An arginine on a helix of 4a-hydroxytetrahydrobiopterin dehydratase from Bacterioplanes sanyensis marked this site, and a nanobody's CDR3 loop curled around it. All structures, and all gains, losses and ties in binding, were computed rather than measured.

Target sequence: MSDKLSDDAIQAALSTLPQWQQQMLQGVAALQKDFRFNDFASAMAFAQQVAKLADEHDHHPQLTITYGHVEVLWWSHDVNGISQRDVRLAELCEGL

Starting nanobody: QVQLQESGGGLVQAGSSLRLACAATGSDSIILIMGWYRQAPGKQRGMVAIIKLGGATEYADSVKGRFTISRDNAKNTVYLQMNSLKPEDTATYYCHARALPLDPAVPIASDYWGQGTQVTVSS

Here is the predicted structure of the unmutated complex.
Amino acid sequence: MSDKLSDDAIQAALSTLPQWQQQMLQGVAALQKDFRFNDFASAMAFAQQVAKLADEHDHHPQLTITYGHVEVLWWSHDVNGISQRDVRLAELCEGL
Amino acid sequence: QVQLQESGGGLVQAGSSLRLACAATGSDSIILIMGWYRQAPGKQRGMVAIIKLGGATEYADSVKGRFTISRDNAKNTVYLQMNSLKPEDTATYYCHARALPLDPAVPIASDYWGQGTQVTVSS
Repeated sequence: MSDKLSDDAIQAALSTLPQWQQQMLQGVAALQKDFRFNDFASAMAFAQQVAKLADEHDHHPQLTITYGHVEVLWWSHDVNGISQRDVRLAELCEGL
Repeated sequence: QVQLQESGGGLVQAGSSLRLACAATGSDSIILIMGWYRQAPGKQRGMVAIIKLGGATEYADSVKGRFTISRDNAKNTVYLQMNSLKPEDTATYYCHARALPLDPAVPIASDYWGQGTQVTVSS
């Protein structure tokens, strides 16, 4: 069972995650980043890479794809917030 | 505790080419990003080129079309092919890696730097 991160732990994690922020999703804290691309096809290709990563780790984000953008939100239902697993997946996204 | 070893620097004439290499060794980590940064005397260290484990690349505007970054993921080695070198490319070039420990209990990646290799381009 993953532990819910404290506000201080979230801020410490965010200090190492460029352009990620904490965002509230229907009252639940999530890690959020908007990834930018030159066109919709490139945004969709990135989203597919995130989906593959999510399936490999059996933990899935909210993805919103618009022209030139993919918004990625990581959060954990079982703790109603952000866990270490969300931080790790946000870090893994930075290698895509 | 990733260790980075650069090679390939030197003194060359303007218009020449050089190829830098950087091998990553050490701890059990996934190396998410590797790249090259450079610093000339009196200037701040700046990004030259990066390459992600997934293959995506980014270049500084001043080197686009002249420099090419590539990566051998099996060897954890990054290369910088530098063509059409100019005197303004003169700098110490530092290898960078961002690595995430394989231990899933450690969710935060760390940055590692090489010792630097000098590139000097004479006019």

Residues are numbered sequentially along each chain, without an antibody numbering scheme. The arginine, target Arg88, formed hydrogen bonds with the CDR3 backbone. Farther along the helix, binder Leu32 of CDR1 lay against target Glu91, Leu92 and Gly95, while CDR2 met the end of the target chain. Each candidate was made from, and compared with, the best design so far, called the reference.

## Candidate 1: G54K

Binder Gly54, in CDR2, made a backbone-to-backbone hydrogen bond with target Gly95. Where G54K was made, predicted affinity climbed, and this candidate became the reference. Lys54 kept the bond and packed against target Leu96, while binder Leu53 settled onto Gly95. Lysine's long hydrocarbon stem probably supplied nonpolar contact that glycine could not.

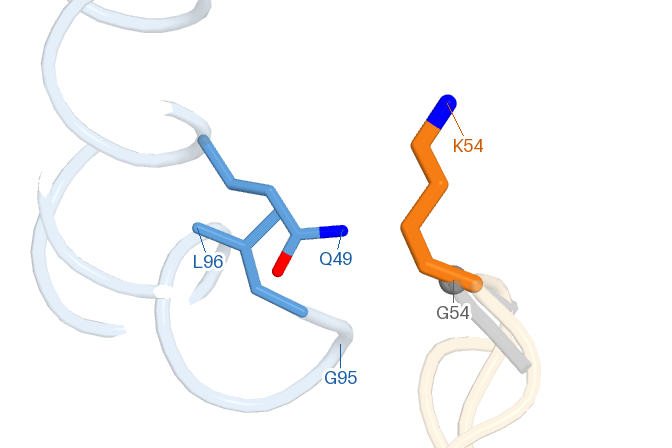
G54K beside target Gln49, Gly95 and Leu96, with the old side chain in gray, the new one in orange and target residues in blue. In every panel, a dashed line is a polar contact in that particular model; the description keeps to bonds found in a majority of the models.

## Candidate 2: A56R and R98K

Binder Ala56 in CDR2 only grazed target Leu96. Arg98 in CDR3 hydrogen-bonded to the backbone of target Thr16 and formed a salt bridge with Glu91. The double mutant was predicted to perform better than the reference, and both mutations were carried forward.

Arg56 reached target Phe37 and hydrogen-bonded to the Leu96 backbone, Lys98 preserved the old interactions, and binder Lys52 gained a salt bridge with target Glu94. The reach of Arg56 was a plausible explanation, but neither mutation was tested alone.

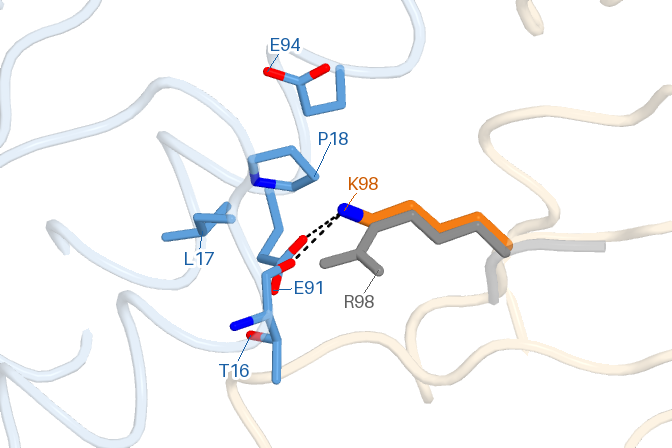
R98K with target Thr16, Leu17, Pro18, Glu91 and Glu94.

## Candidate 3: K52Y and V106S

Binder Lys52 engaged both the charge and the backbone of target Glu94 and lay against Gly95 and Leu96. Val106, in CDR3, bonded to target Arg88 through its backbone. Introducing K52Y and V106S lowered predicted binding, so the reference stood. Ser106 kept its bond, but Tyr52 retained only the packing on Gly95. Removing the positive charge beside Glu94 was the likelier cause, although the serine may have contributed.

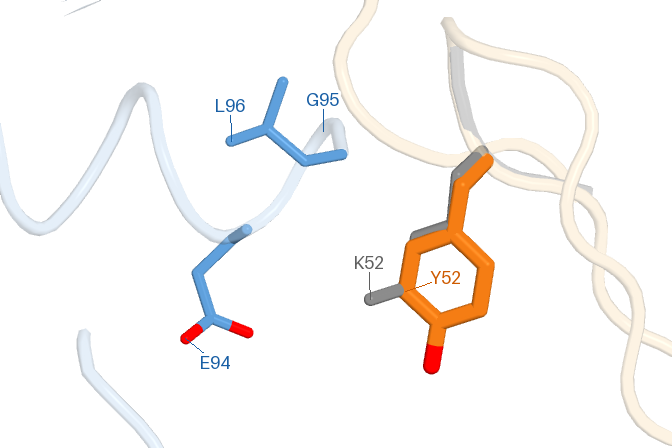
K52Y with target Glu94, Gly95 and Leu96.

## Candidate 4: V106I

Binder Val106, with its backbone bond to target Arg88, was next changed alone. Computed binding strength for V106I seemed level with the reference, and valine stayed. Ile106 made the same bond, and its extra carbon apparently found nothing to touch.

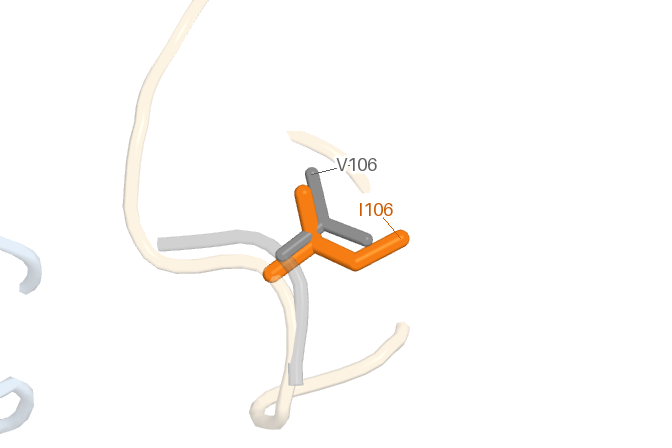
V106I, with no target residue close enough to be drawn.

## Candidate 5: L53T

Binder Leu53 both packed against target Gly95 and shared a backbone hydrogen bond with it. With L53T, predicted binding deteriorated, and the mutation was dropped. Thr53 kept the bond but lost the packing. Glycine leaves its backbone exposed, and the shorter, more polar threonine probably covered it less well.

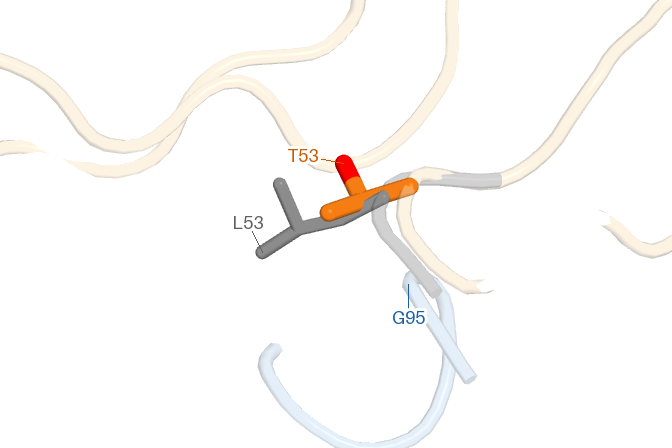
L53T beside target Gly95.

## Candidate 6: L53P

The same leucine, bonded to and resting on target Gly95, was replaced by proline. With this mutation, modelled affinity fell sharply, and leucine was retained. Pro53 still touched Gly95, but the backbone bond disappeared. Binder Lys54 also lost its hold on target Gly95 and Leu96, and Lys52 lost its salt bridge. Proline has no amide hydrogen and restricts the backbone, so it probably disturbed this whole stretch of CDR2.

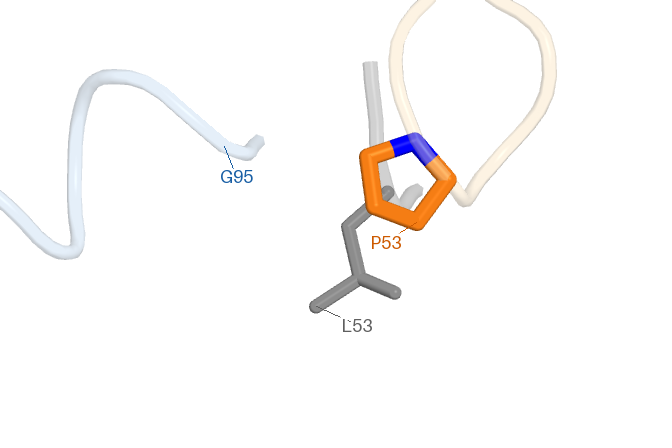
L53P beside target Gly95.

## Candidate 7: L32I and P104Y

Binder Leu32 rested on target Glu91, Leu92 and Gly95, and Pro104 in CDR3 on Arg88. The variant carrying L32I and P104Y was predicted to perform far worse than the reference and was set aside.

Tyr104 touched Arg88 and gained a hydrogen bond to target His57, but Ile32 only brushed the helix. Binder Lys52 lost its salt bridge and its packing on target Leu96, and Leu102 lost its bond to Arg88. Isoleucine's earlier branching may have spoiled the fit, or removing proline may have loosened CDR3.

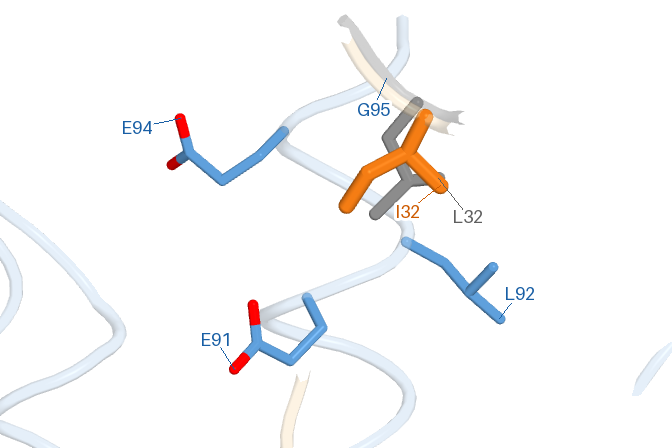
L32I with target Glu91, Leu92, Glu94 and Gly95.

## Candidate 8: L32S

Binder Leu32, seated on target Glu91, Leu92 and Gly95, was now mutated by itself. Introducing L32S greatly lowered predicted binding, and the reference was kept. Ser32 made only glancing contact, and the salt bridge from binder Lys52 to target Glu94 was lost. A small polar side chain apparently could not fill the space, with consequences extending into CDR2.

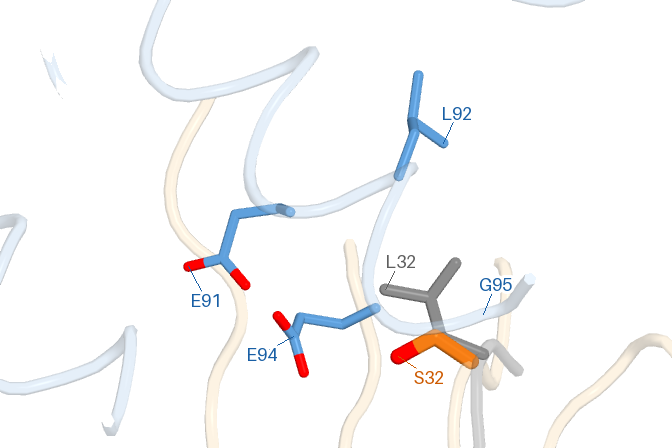
L32S with target Glu91, Leu92, Glu94 and Gly95.

## Candidate 9: L32Y and K98R

This candidate put tyrosine in Leu32's place on the target helix and restored arginine at binder position 98, where lysine engaged target Thr16 and Glu91. Computed binding strength was far lower than for the reference, and neither mutation was kept.

Tyr32 hydrogen-bonded to target Glu91 but no longer packed on Leu92, while Arg98 added a bond to Thr16. Binder Leu53 lost its packing on target Gly95, Val106 its bond to Arg88, and Pro107 its packing there. Since arginine had been accommodated earlier, the bulky ring was the stronger suspect.

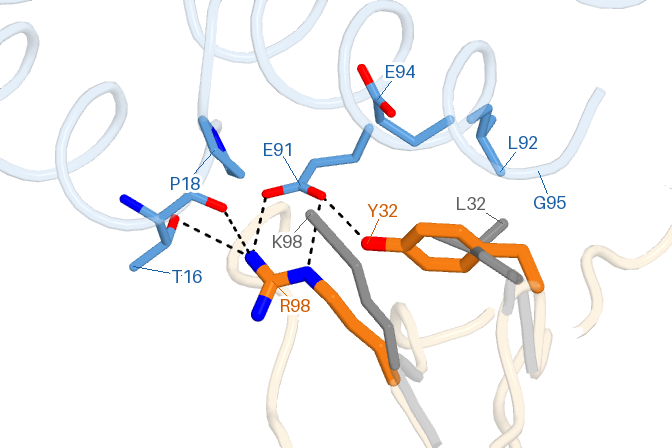
L32Y and K98R with target Thr16, Pro18, Glu91, Leu92, Glu94 and Gly95.

## Candidate 10: I30T and R56G

Binder Ile30 in CDR1 lightly touched target Arg88 and Leu92, while Arg56 engaged Phe37 and Leu96. With I30T and R56G, predicted binding weakened, leaving the reference in place. Neither new residue held a steady contact, and binder Lys52 lost its polar interactions with target Glu94. Its salt bridge had arrived with Arg56, suggesting that the arginine helped position CDR2, though the paired mutations prevented a firm assignment.

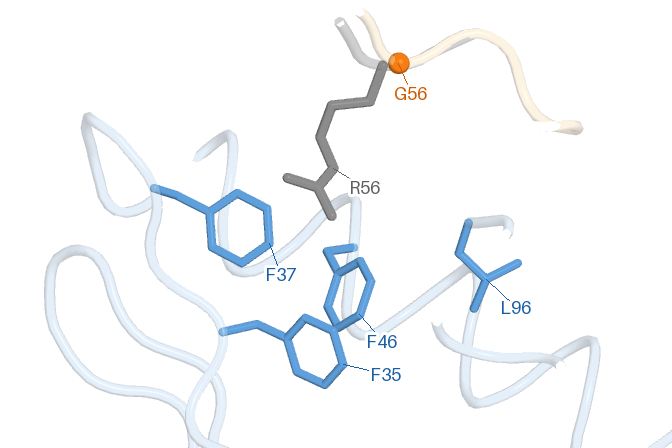
R56G with target Phe35, Phe37, Phe46 and Leu96.

## Candidate 11: L32K

Lysine replaced binder Leu32 over target Glu91, Leu92 and Gly95. Where L32K was made, expected affinity dropped steeply, and the candidate was discarded. No reliable bound arrangement emerged, so contacts could not explain the result. Despite the nearby glutamates, burying a charge here may have been too costly.

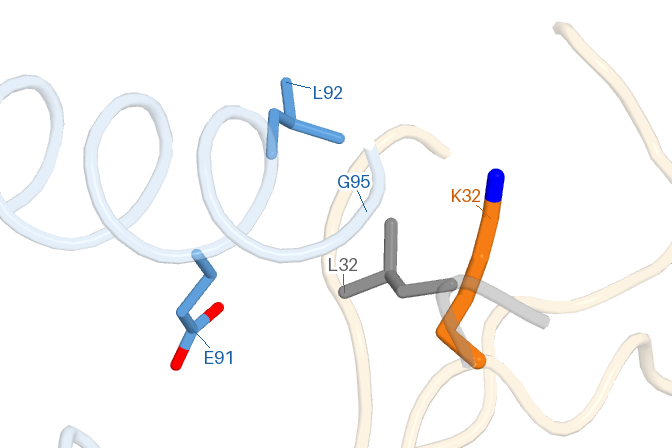
L32K with target Glu91, Leu92 and Gly95.

## Candidate 12: L102E

Binder Leu102 in CDR3 bonded to target Arg88 through its backbone. The L102E variant was predicted to perform on par with the reference, which was retained. Glu102 kept the bond but formed no salt bridge, a reminder that opposite charges need suitable geometry to pair.

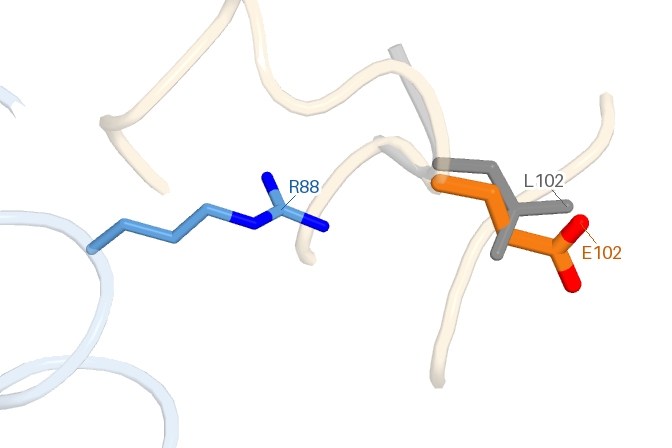
L102E beside target Arg88.

## Candidate 13: I108P

Binder Ile108 in CDR3 packed against target Ala13 and Thr16 on a neighboring helix. Introducing I108P reduced predicted binding severely, so isoleucine stayed. Pro108 touched only Thr16. Binder Leu32 and Lys98 lost their packing and salt bridge, respectively, with target Glu91, and Val106 lost its bond to Arg88. Proline probably reshaped the loop as well as removing nonpolar bulk.

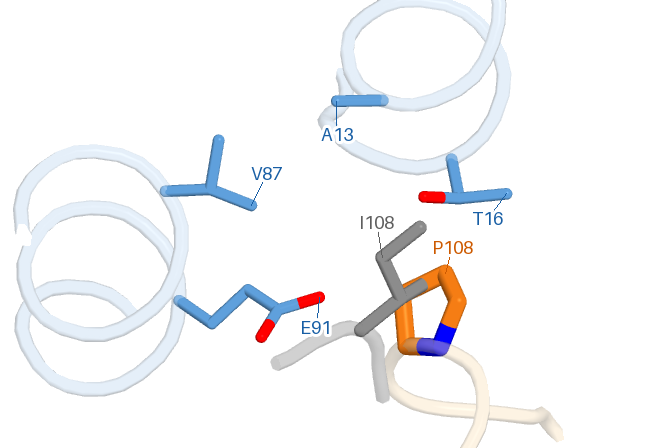
I108P with target Ala13, Thr16, Val87 and Glu91.

## Candidate 14: P107V

Binder Pro107 in CDR3 lay against target Gln84, Val87 and Arg88. Modelled binding strength for P107V seemed level with the reference, and the mutation was not adopted. Val107 covered the same residues, although binder Pro104 slipped off Arg88. Proline's rigidity therefore appeared dispensable here.

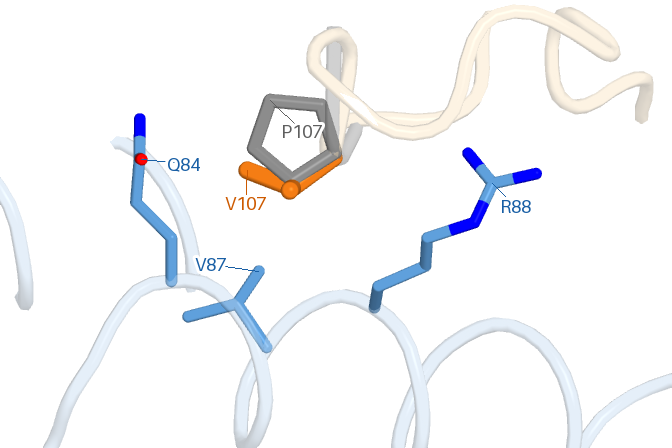
P107V with target Gln84, Val87 and Arg88.

## Candidate 15: P107Y

Tyrosine then replaced the same proline over target Gln84, Val87 and Arg88. With P107Y, predicted binding improved, and this candidate became the reference. Tyr107 kept those contacts and also reached target Leu5. The larger ring probably covered nonpolar surface beyond the reach of proline or valine.

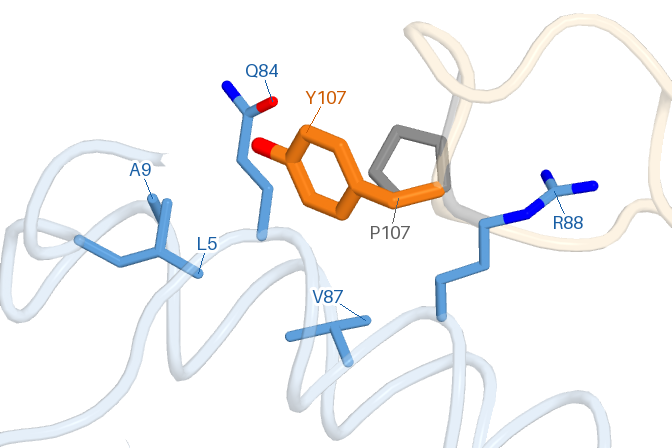
P107Y with target Leu5, Ala9, Gln84, Val87 and Arg88.

## Candidate 16: L100Y and L102I

Binder Leu100 in CDR3 packed against target Arg88, Glu91 and Leu92, and the Leu102 backbone bonded to Arg88. Where L100Y and L102I were made, predicted affinity slipped, and both were rejected.

Tyr100 kept the packing, and both it and the backbone of binder Pro104 gained bonds to Arg88. However, binder positions 101 to 103 lost theirs, and Leu32 lost its packing on target Glu91. Either mutation could have rearranged the loop, and the new bonds apparently did not compensate.

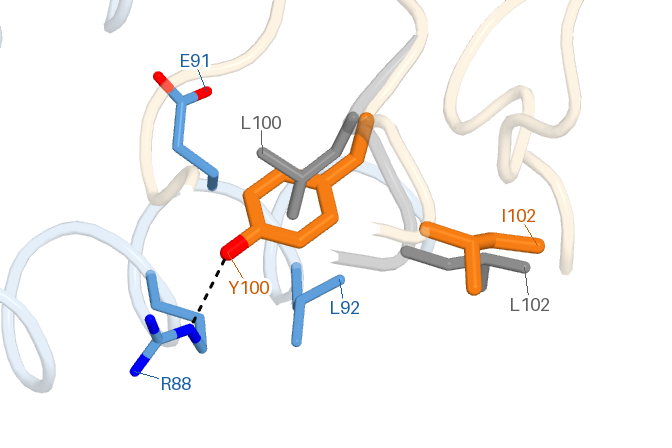
L100Y and L102I with target Arg88, Glu91 and Leu92.

## The final design

Candidate 15, carrying G54K, A56R, R98K and P107Y, was the best overall. Its interface was modelled with confidence, and it was predicted to bind far better than the starting nanobody.

Final sequence: QVQLQESGGGLVQAGSSLRLACAATGSDSIILIMGWYRQAPGKQRGMVAIIKLKGRTEYADSVKGRFTISRDNAKNTVYLQMNSLKPEDTATYYCHAKALPLDPAVYIASDYWGQGTQVTVSS

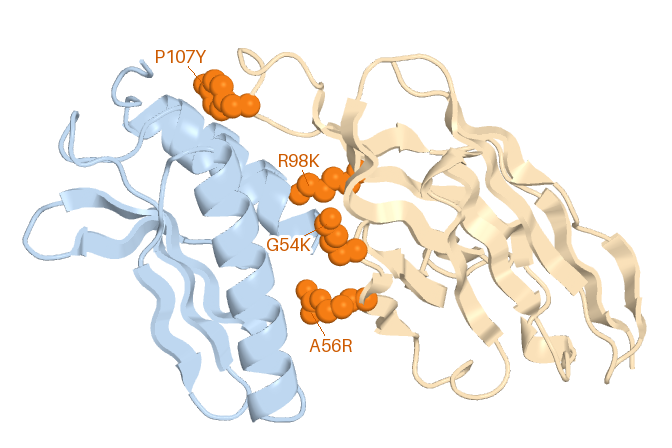
The final complex, with the target in pale blue, the binder in pale orange and side chains that differ from the start as orange spheres.

## What the target wanted

The predictions favored a CDR3 backbone that held target Arg88 through binder positions 101 to 103 and 106, where some side-chain variation was tolerated. Around it they favored close packing: leucine at 32 and 100 against target Glu91 and Leu92, isoleucine at 108 against Ala13 and Thr16, and tyrosine at 107 reaching Leu5.

At the end of the target chain, they favored leucine at binder position 53 over Gly95 and lysine at 54 against Leu96, both with backbone bonds intact. Less certainly, since these positions changed only alongside others, they favored lysine at 52 beside target Glu94, arginine at 56 against Phe37, and a positive side chain at 98 beside Glu91.

They disfavored proline at 53 or 108, threonine at 53, every candidate that replaced Leu32, and those that gained hydrogen bonds at the expense of established contacts.